Biochemist: The target is an NAD-dependent epimerase/dehydratase domain-containing protein from Actinomycetes: MRWDSSRVLVTGATGFIGSRLALHLTSLGAQVHGVSRREVADDTLIWHTVDLRDAEATGELVRSVRPDVVFHLAGEVTGSRGTESLMPTLTNTVMGSVNLLDAARGAGVRVVMAGSIEEARSELGETLTSSPYAVARWAATGYARLFHQLWNVPVTVLRIAMAYGPGQPDTTKVVPYVTLCLLRGEKPLLTAGKRRMDWVYVDDVVEAFVLAAEREEAVGRVFDIGTGDGIAVREIVSRLYELAGNTATPPFGTRPERVMDVERFAHVEEAAEVLGWRAGTPVDEGLRRTLEWYGRRL

The starting minibinder is: GEEEIDKEAEKYIKQMFAIYPIKDEEIRKEARKEFRDLSREMLREDGGILDEEDKEVLLYALSLIGEKYFEKDEEKRRRQ

Folding the sequences together gives this model.
């Protein structure tokens, strides 16, 4: 793949991972097309205002852009268990993914699609999910497999662990939240933070998308993208305090803990073997870069 | 109603100034107006509550505004 002569379409380009991916692809010389269902006043990408729930508009988008690769990251990202998430996850994630896969089938286009390690990973014997988000990602992966099996759509799914890093604009997330509190001299409200998560640096995730698009051996496969290791939320917070030079004890337990579900970690062997990919950024380095990004104004 | 929309928009404004601590009062006032106007526009279209995809788009668009005014603020301080 020669990126400097490629057209790429990125759905979810307004998101945390998607915006980093779009920037990286631009730096490789690709002509990057972004998709949003709302107008975006940004001249760094070629933007298209398309609602992926509209099958006809989605088909026209793919036909008019003629991308060499579609990076499909659009969809709901909240793990909320409230019933208000049912229809958004069904329509934005599942219907949007089906429409995009069908458009790519008609145009014969390479697709690399975002999934989640929260899916029911059938090769691991997982049969249940814990949220509307997780079941929607699982369904979208199921459709990706079907489109490949029945119609030879060249699709890869990357089931992503807990991404963190620079450019995460939602400051209610623990890493940006605690980082900003430290930089402002404020005390955060924290759970006990005992839940272990698989923390993967965002630029390592971006690399996985690029490698998946480059490797023919990735076609029709589903990979877990993460470190494979669990680090407790409290340990992430403590490392942020250390990196910020703050000797105070983080105020764990000042916010109620929700009951934890099953802890899930990436199974990374297939990504290593087929993509040549590893999560190469140590967590202290990833957190240092994140702190520097937020601190660039102080 | 409009009161609920304004209250919700203030949350987004607060998030943006946490990331983009603009110091010049005139530049900050201009930035606040743009943050508020965009947030209120999107919130009205969705009945005062955004799904996560629209929230993502709003936060991205607000971040572009934040970068613009933060650069403006930095340039003014550098000349002083």
């Amino acid at each position: 793949m020669r990126w400097d002569s490629s057209r790429v379409l990125v759905t979810g380009a307004t998101g945390f991972i998607g915006s980093r991916l779009a920037l990286h692809l631009t730096s490789l010389g690709a002509q990057v097309h972004g998709v949003s269902r709302r107008e975006v006043a940004d001249d760094t990408l070629i933007w298209h205002t398309v609602d992926l729930r509209d099958a006809e508009a989605t088909g026209e988008l793919v036909r008019s852009v003629r991308p060499d690769v579609v990076f499909h990251l659009a969809g709901e990202v909240t793990g909320s268990r409230g019933t208000e998430s049912l229809m958004p996850t069904l329509t934005n994630t599942v219907m949007g993914s089906v429409n995009l896969l069908d458009a790519a089938r008609g145009a014969g286009v390479r697709v690399v699609m975002a999934g989640s390690i929260e899916e029911a990973r059938s090769e691991l014997g997982e049969t249940l999910t814990s949220s509307p988000y997780a079941v929607a990602r699982w369904a979208a992966t199921g459709y990706a497999r079907l489109f490949h099996q029945l119609w030879n759509v060249p699709v890869t799914v990357l089931r992503i662990a807990m991404a963190y890093g620079p450019g995460q604009p939602d400051t209610t997330k623990v890493v940006p939240y605690v980082t900003l509190c430290l930089l402002r001299g404020e005390k955060p409200l924290l759970t006990a933070g005992k839940r272990r998560m698989d923390w993967v640096y965002v630029d390592d995730v971006v690399e996985a998308f690029v490698l998946a698009a480059e490797r023919e051996e990735a076609v029709g496969r589903v990979f877990d993208i993460g470190t494979g290791d669990g680090i407790a939320v409290r340990e992430i917070v403590s490392r942020l305090y250390e990196l910020a030079g703050n000797t105070a004890t983080p105020p764990f337990g000042t916010r109620p803990e929700r009951v934890m579900d099953v802890e899930r970690f990436a199974h990374v062997e297939e990504a290593a073997e087929v993509l040549g990919w590893r999560a190469g950024t140590p967590v202290d380095e990833g957190l240092r870069r994140t702190l520097e990004w937020y601190g660039r104004r102080l | 109603g409009e009161e609920e929309i304004d209250k919700e928009a203030e949350k987004y404004i607060k998030q943006m100034f946490a990331i983009y601590p603009i110091k010049d009062e005139e530049i900050r006032k201009e930035a606040r107006k743009e943050f508020r106007d965009l947030s209120r526009e999107m919130l009205r279209e969705d009945g005062g509550i955004l799904d996560e995809e629209d929230k993502e788009v709003l936060l991205y668009a607000l971040s572009l505004i934040g970068e613009k005014y933060f650069e403006k603020d930095e340039e003014k301080r550098r000349r002083q």

Structural biologist: Every structure and binding outcome here is a computer prediction rather than a measurement.

Biochemist: With the starting binder as the baseline, what does leucine in place of its Phe17 do?

Structural biologist: Phe17, in helix 1, only grazes target Arg184. Predicted binding is about the same. Leucine grazes that arginine too, so the aromatic ring probably adds little.

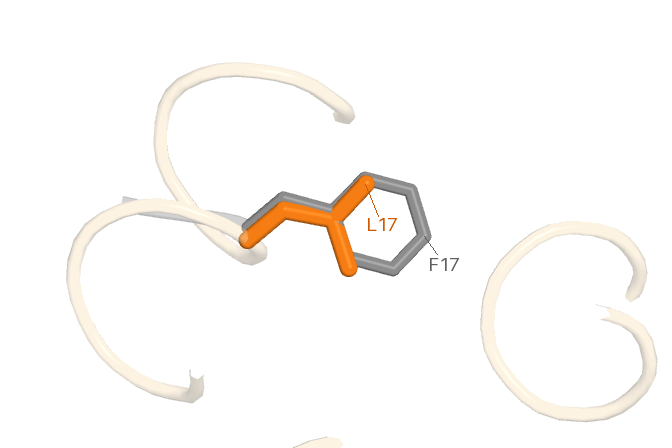
Leucine in place of binder Phe17, old side chain gray and new orange; target residues, blue in close-ups, are too distant to appear here. Dashes in these pictures mark polar contacts in a single prediction; the text goes by what most predictions agree on, which may be fewer bonds.

Biochemist: What about aspartate in place of Glu45, lysine in place of Glu56 and tyrosine in place of Val57?

Structural biologist: Glu45, in helix 2, forms a salt bridge with target Arg38. In helix 3, Glu56 contacts target Thr14 and Gly15, and Val57 meets the same threonine. Predicted binding hardly changes. Aspartate keeps the bridge, lysine hydrogen-bonds to target Gly75's backbone, and tyrosine lies along target Arg38 to Val40. Binder Glu53 loses its bridge to target Arg37, so gains and losses may cancel.

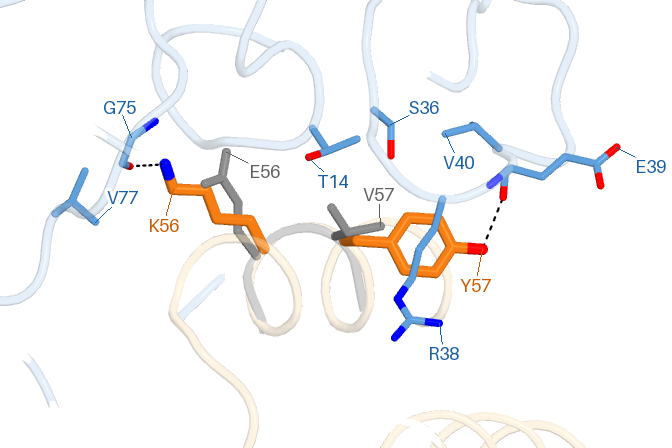
Lysine in place of Glu56 and tyrosine in place of Val57, with target Thr14, Arg38, Glu39 and Gly75.

Biochemist: And glycine in place of Ala18, glutamate in place of Asp51 and tyrosine in place of Glu67?

Structural biologist: Ala18, in helix 1, brushes target Leu180 and Arg184. The loop residue Asp51 pairs with target Arg37 and hydrogen-bonds to target Asn92, while Glu67, in helix 3, pairs with target Arg297. Predicted binding is weaker. Glycine's backbone bonds to Arg184 and glutamate keeps the Arg37 bridge, but the Asn92 bond and Arg297 bridge disappear. Either loss could matter, as could glycine's tendency to loosen helices.

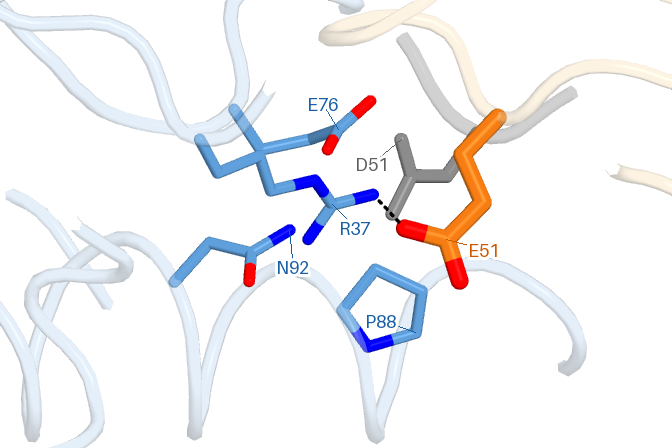
Glutamate in place of Asp51, with target Arg37, Glu76 and Asn92.

Biochemist: How does histidine in place of Glu52 fare?

Structural biologist: Glu52, in helix 3, rests against target Thr78 and bonds through its backbone to target Glu76. The design matches the baseline in predicted binding. Histidine instead leans on target Glu76 and Val77, apparently an even trade.

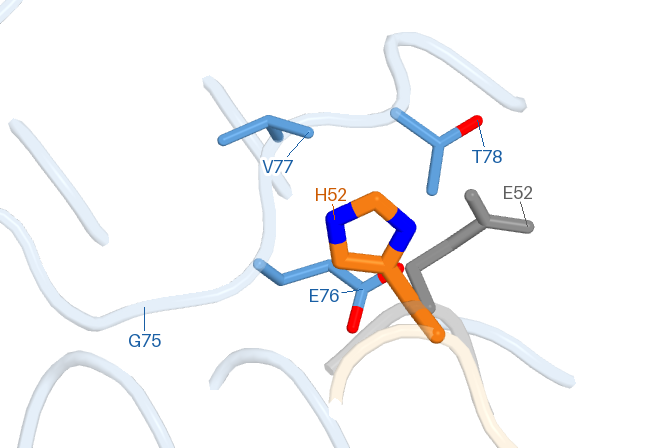
Histidine in place of Glu52, with target Glu76, Val77 and Thr78.

Biochemist: Suppose we have asparagine in place of both Asp51 and Leu59, and methionine in place of Leu64?

Structural biologist: Asp51 holds target Arg37 and Asn92. In helix 3, Leu59 covers target Pro169 and Asp170, and Leu64 meets target Asp42. Predicted binding weakens. Methionine keeps its contact, but both asparagines make only faint ones, and binder Lys55 loses its bridge to target Asp170. Removing a charge and a hydrophobic contact together is the likely cost.

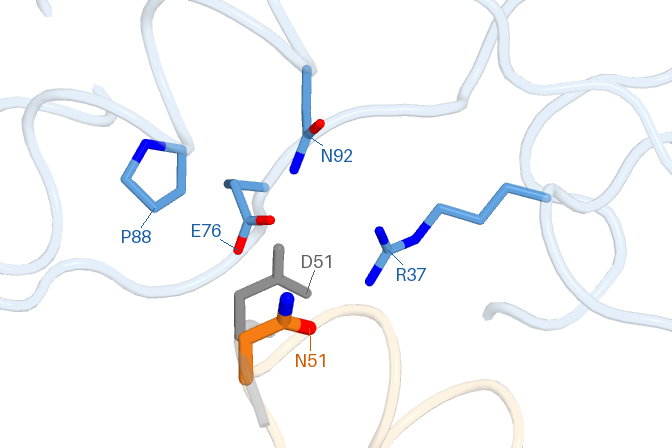
Asparagine in place of Asp51, with target Arg37 and Asn92.

Biochemist: What about proline in place of Glu53?

Structural biologist: Glu53 bridges to target Arg37 and bonds through its backbone to target Glu76, a nearby like charge. Predicted binding holds steady. Proline sits against target Arg37 and Asn92. It often fits a helix's first turn, as here, and reduced repulsion may offset the lost bonds.

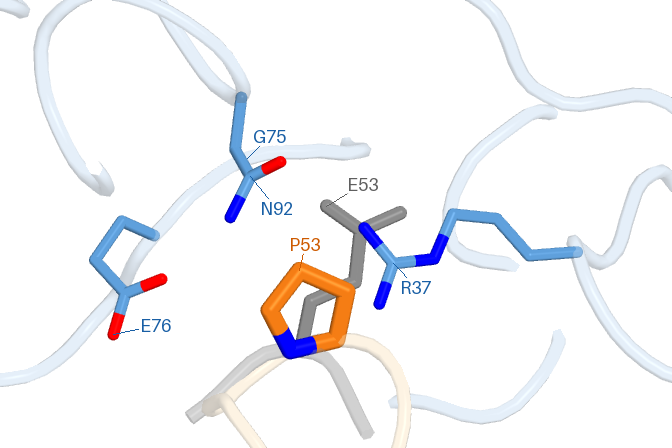
Proline in place of Glu53, with target Arg37, Glu76 and Asn92.

Biochemist: And tyrosine in place of Asp51, tryptophan in place of Glu67 and leucine in place of Phe70?

Structural biologist: Asp51 pairs with target Arg37, while Glu67 and Phe70, both in helix 3, engage target Arg297. Predicted binding is much weaker. Tyrosine lies against target Glu84 and Pro88, tryptophan rests on Arg297, and leucine scarcely reaches it. The bridges from binder Asp51, Glu53 and Glu67 all vanish, suggesting that bulk cannot replace charge pairing.

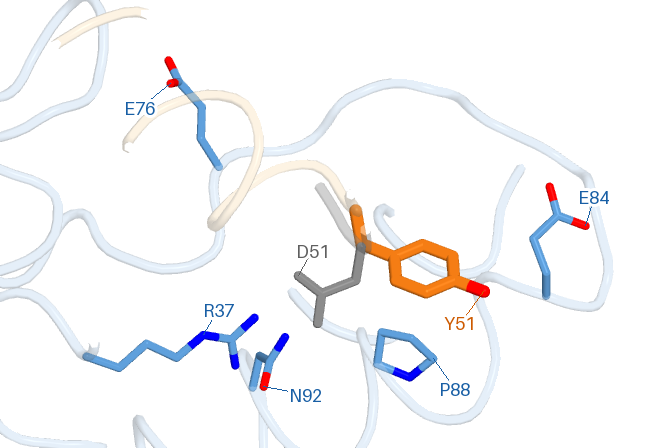
Tyrosine in place of Asp51, with target Arg37, Glu84 and Pro88.

Biochemist: What does alanine in place of Glu56 do?

Structural biologist: Glu56 lies against target Thr14 and Gly15, hydrogen-bonding to the latter's backbone. Predicted binding is essentially unchanged. Alanine hardly reaches either, so those contacts seem dispensable.

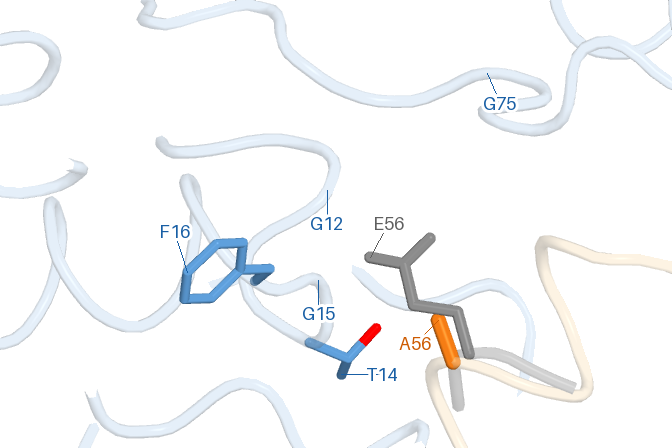
Alanine in place of Glu56, with target Thr14 and Gly15.

Biochemist: And glutamine in place of Ala61?

Structural biologist: Ala61, in helix 3, has no consistent target contact. Predicted binding is stronger, and this design becomes the baseline. Glutamine hydrogen-bonds to the backbone of target Glu39 and Ala41 and rests on Val40 between them. Its amide probably helps by reaching a loop that alanine cannot.

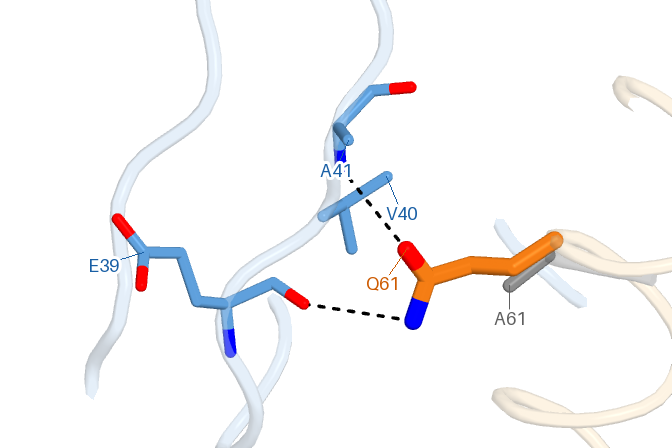
Glutamine in place of Ala61, with target Glu39, Val40 and Ala41.

Biochemist: How about phenylalanine in place of Gln15, valine in place of Pro21 and arginine in place of Asp51?

Structural biologist: Gln15, in helix 1, hydrogen-bonds to target Thr171, the loop residue Pro21 touches target Arg297, and Asp51 pairs with target Arg37. Predicted binding is far weaker. The binder cannot be placed reliably, so its new contacts are unknown. Repulsion between arginines is plausible, but any of the substitutions could contribute.

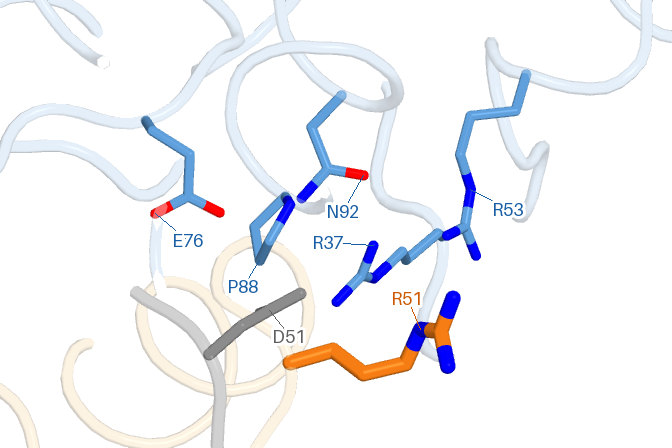
Arginine in place of Asp51, overlaid on the baseline's pose, with target Arg37, Arg53 and Glu76.

Biochemist: What about glutamate in place of Asp51 alone?

Structural biologist: Asp51 contacts target Arg37, Pro88 and Asn92. Predicted binding stays level. Glutamate preserves those contacts, so either acid seems to serve. The earlier loss with this substitution may therefore reflect its companions or the combination.

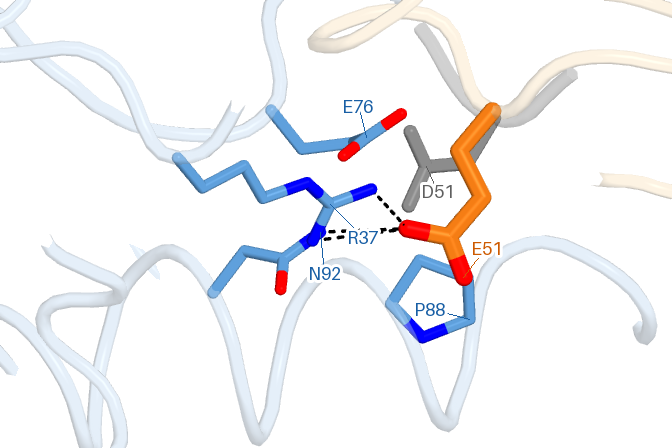
Glutamate in place of Asp51, with target Arg37, Pro88 and Asn92.

Biochemist: And asparagine in place of Asp51, arginine in place of Lys55 and arginine in place of Tyr60?

Structural biologist: Asp51 bridges to target Arg37. In helix 3, Lys55 bridges to target Asp170, and Tyr60 nestles among target Thr14, Ser19, Val40, Asp42 and Trp47, hydrogen-bonding to the aspartate. Predicted binding weakens sharply, and no dependable arrangement emerges. Exchanging a well-packed ring for a charge is probably costly, though its share cannot be separated.

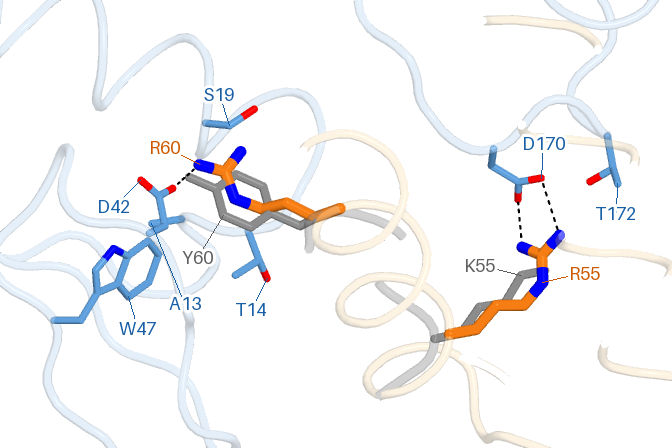
Arginine in place of both Tyr60 and Lys55, with target Thr14, Asp42, Trp47 and Asp170.

Biochemist: What happens with tyrosine in place of Glu56?

Structural biologist: In this baseline, Glu56 touches target Thr14 and Gly15, hydrogen-bonding to the threonine. There is little change in predicted binding. Tyrosine spans target Gly15, Val77, Pro169 and Asp170, yet the broader contact brings no evident benefit, again suggesting a tolerant position.

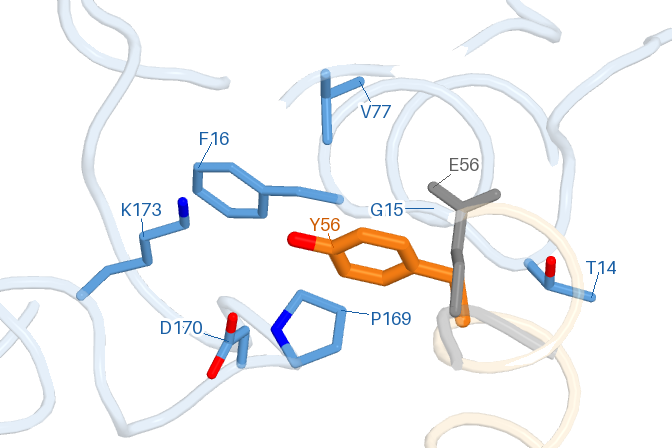
Tyrosine in place of Glu56, with target Gly15, Val77, Pro169 and Asp170.

Biochemist: And asparagine in place of Gln61?

Structural biologist: Gln61 bonds to the backbone of target Glu39 and Ala41 and touches target Val40. Predicted binding is comparable, and glutamine stays. Asparagine keeps the hydrogen bonds without the valine contact, which suggests that the amide is what matters.

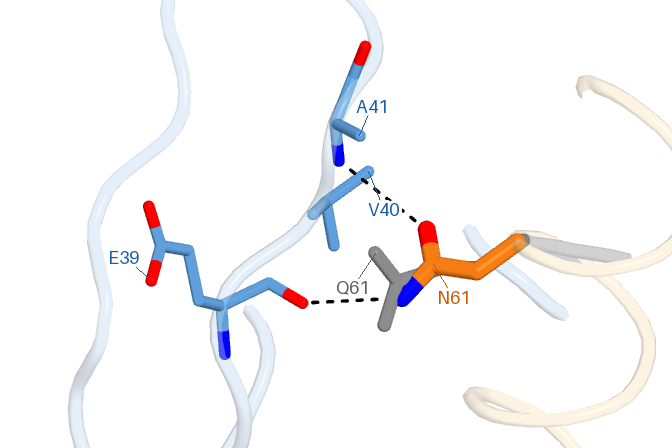
Asparagine in place of Gln61, with target Glu39, Val40 and Ala41.

Biochemist: What about asparagine in place of Gln15, aspartate in place of Glu56 and methionine in place of Leu59?

Structural biologist: Gln15 bonds to target Thr171, Glu56 meets target Thr14 and Gly15, and Leu59 covers target Pro169 and Asp170. Predicted binding strengthens, so all three substitutions enter the baseline. Asparagine adds hydrogen bonds to the backbone of Pro169 and Thr171, while aspartate and methionine keep their predecessors' neighbours. Binder Ala18 also gains a backbone bond to target Arg184. The new bonds may explain the gain, but no substitution can be credited alone.

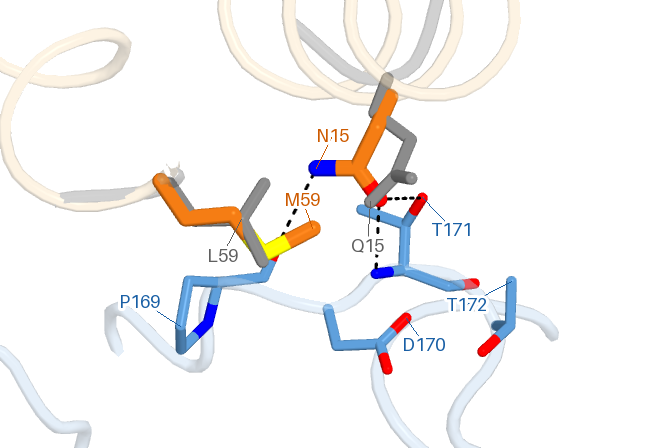
Asparagine in place of Gln15 and methionine in place of Leu59, with target Pro169, Asp170 and Thr171.

Biochemist: How does glycine in place of Pro21 fare?

Structural biologist: Pro21 rests on target Arg297 and Leu298. Predicted binding is stronger, making this design the baseline. Glycine forms a backbone-to-backbone hydrogen bond with Arg297, and binder Ile19 gains contact with target Tyr294. Glycine's flexibility and its backbone NH, which proline lacks, probably let the loop fit better.

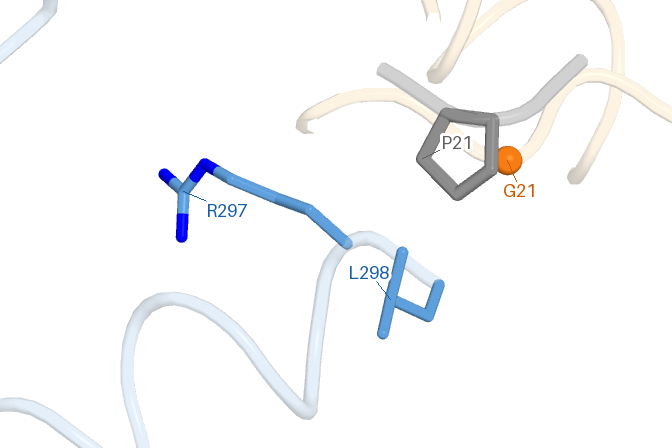
Glycine in place of Pro21, with target Arg297 and Leu298.

Biochemist: And phenylalanine in place of Glu52, asparagine in place of Asp56 and isoleucine in place of Met59?

Structural biologist: Glu52 lies along target Glu76 to Thr78, Asp56 touches target Gly15, and Met59 covers target Pro169 and Asp170. This design has weaker predicted binding. Asparagine adds contact with target Thr14, but phenylalanine only skims the surface, isoleucine loses Asp170, and binder Asn15 loses its bonds to the target backbone. A looser fit on both target loops is a plausible cause.

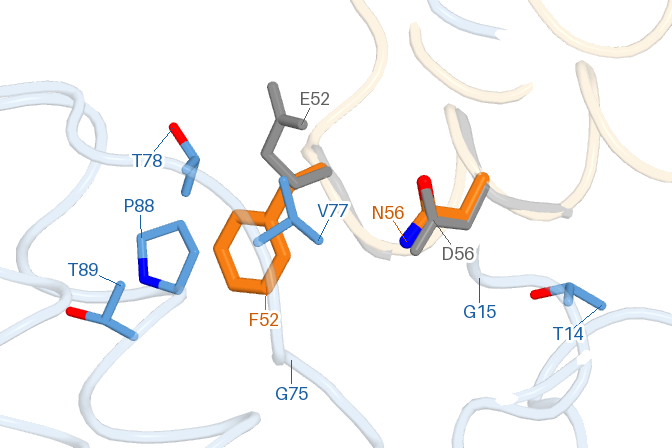
Phenylalanine in place of Glu52 and asparagine in place of Asp56, with target Thr14, Gly15, Gly75 and Val77.

Biochemist: Which design is best overall?

Structural biologist: The one carrying Asn15, Gly21, Asp56, Met59 and Gln61. Its interface is confidently modelled, and its predicted binding is much stronger than the starting binder's. Its sequence is: GEEEIDKEAEKYIKNMFAIYGIKDEEIRKEARKEFRDLSREMLREDGGILDEEDKDVLMYQLSLIGEKYFEKDEEKRRRQ

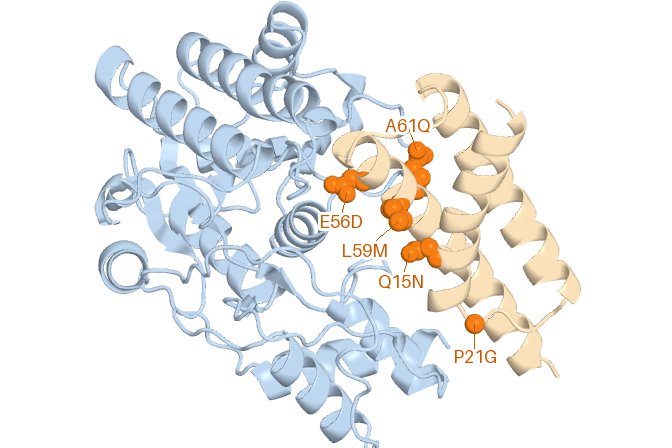
The whole final complex, with the target pale blue, the binder pale orange and side chains that differ from the start as orange spheres.

Biochemist: So what does this target want from a binder?

Structural biologist: The predictions favor acids facing its arginines: binder positions 45, 46, 51 and 54 around target Arg37 and Arg38, and 67 beside target Arg297. Binder Lys55 supplies the opposite charge for target Asp170. Packing comes from binder Ile19, Met59, Tyr60 and Phe70. The clearest gains accompany hydrogen bonds to the target's backbone, from an amide side chain at 61 and glycine at 21, with asparagine at 15 possibly helping too. Binder positions 17, 53 and 56 appear more forgiving.

They argue against removing the acid at 51, putting a small polar residue at 59, arginine at 60 or an aromatic at 67. Each warning comes from combined substitutions, but every design without an acid at 51 has weaker predicted binding.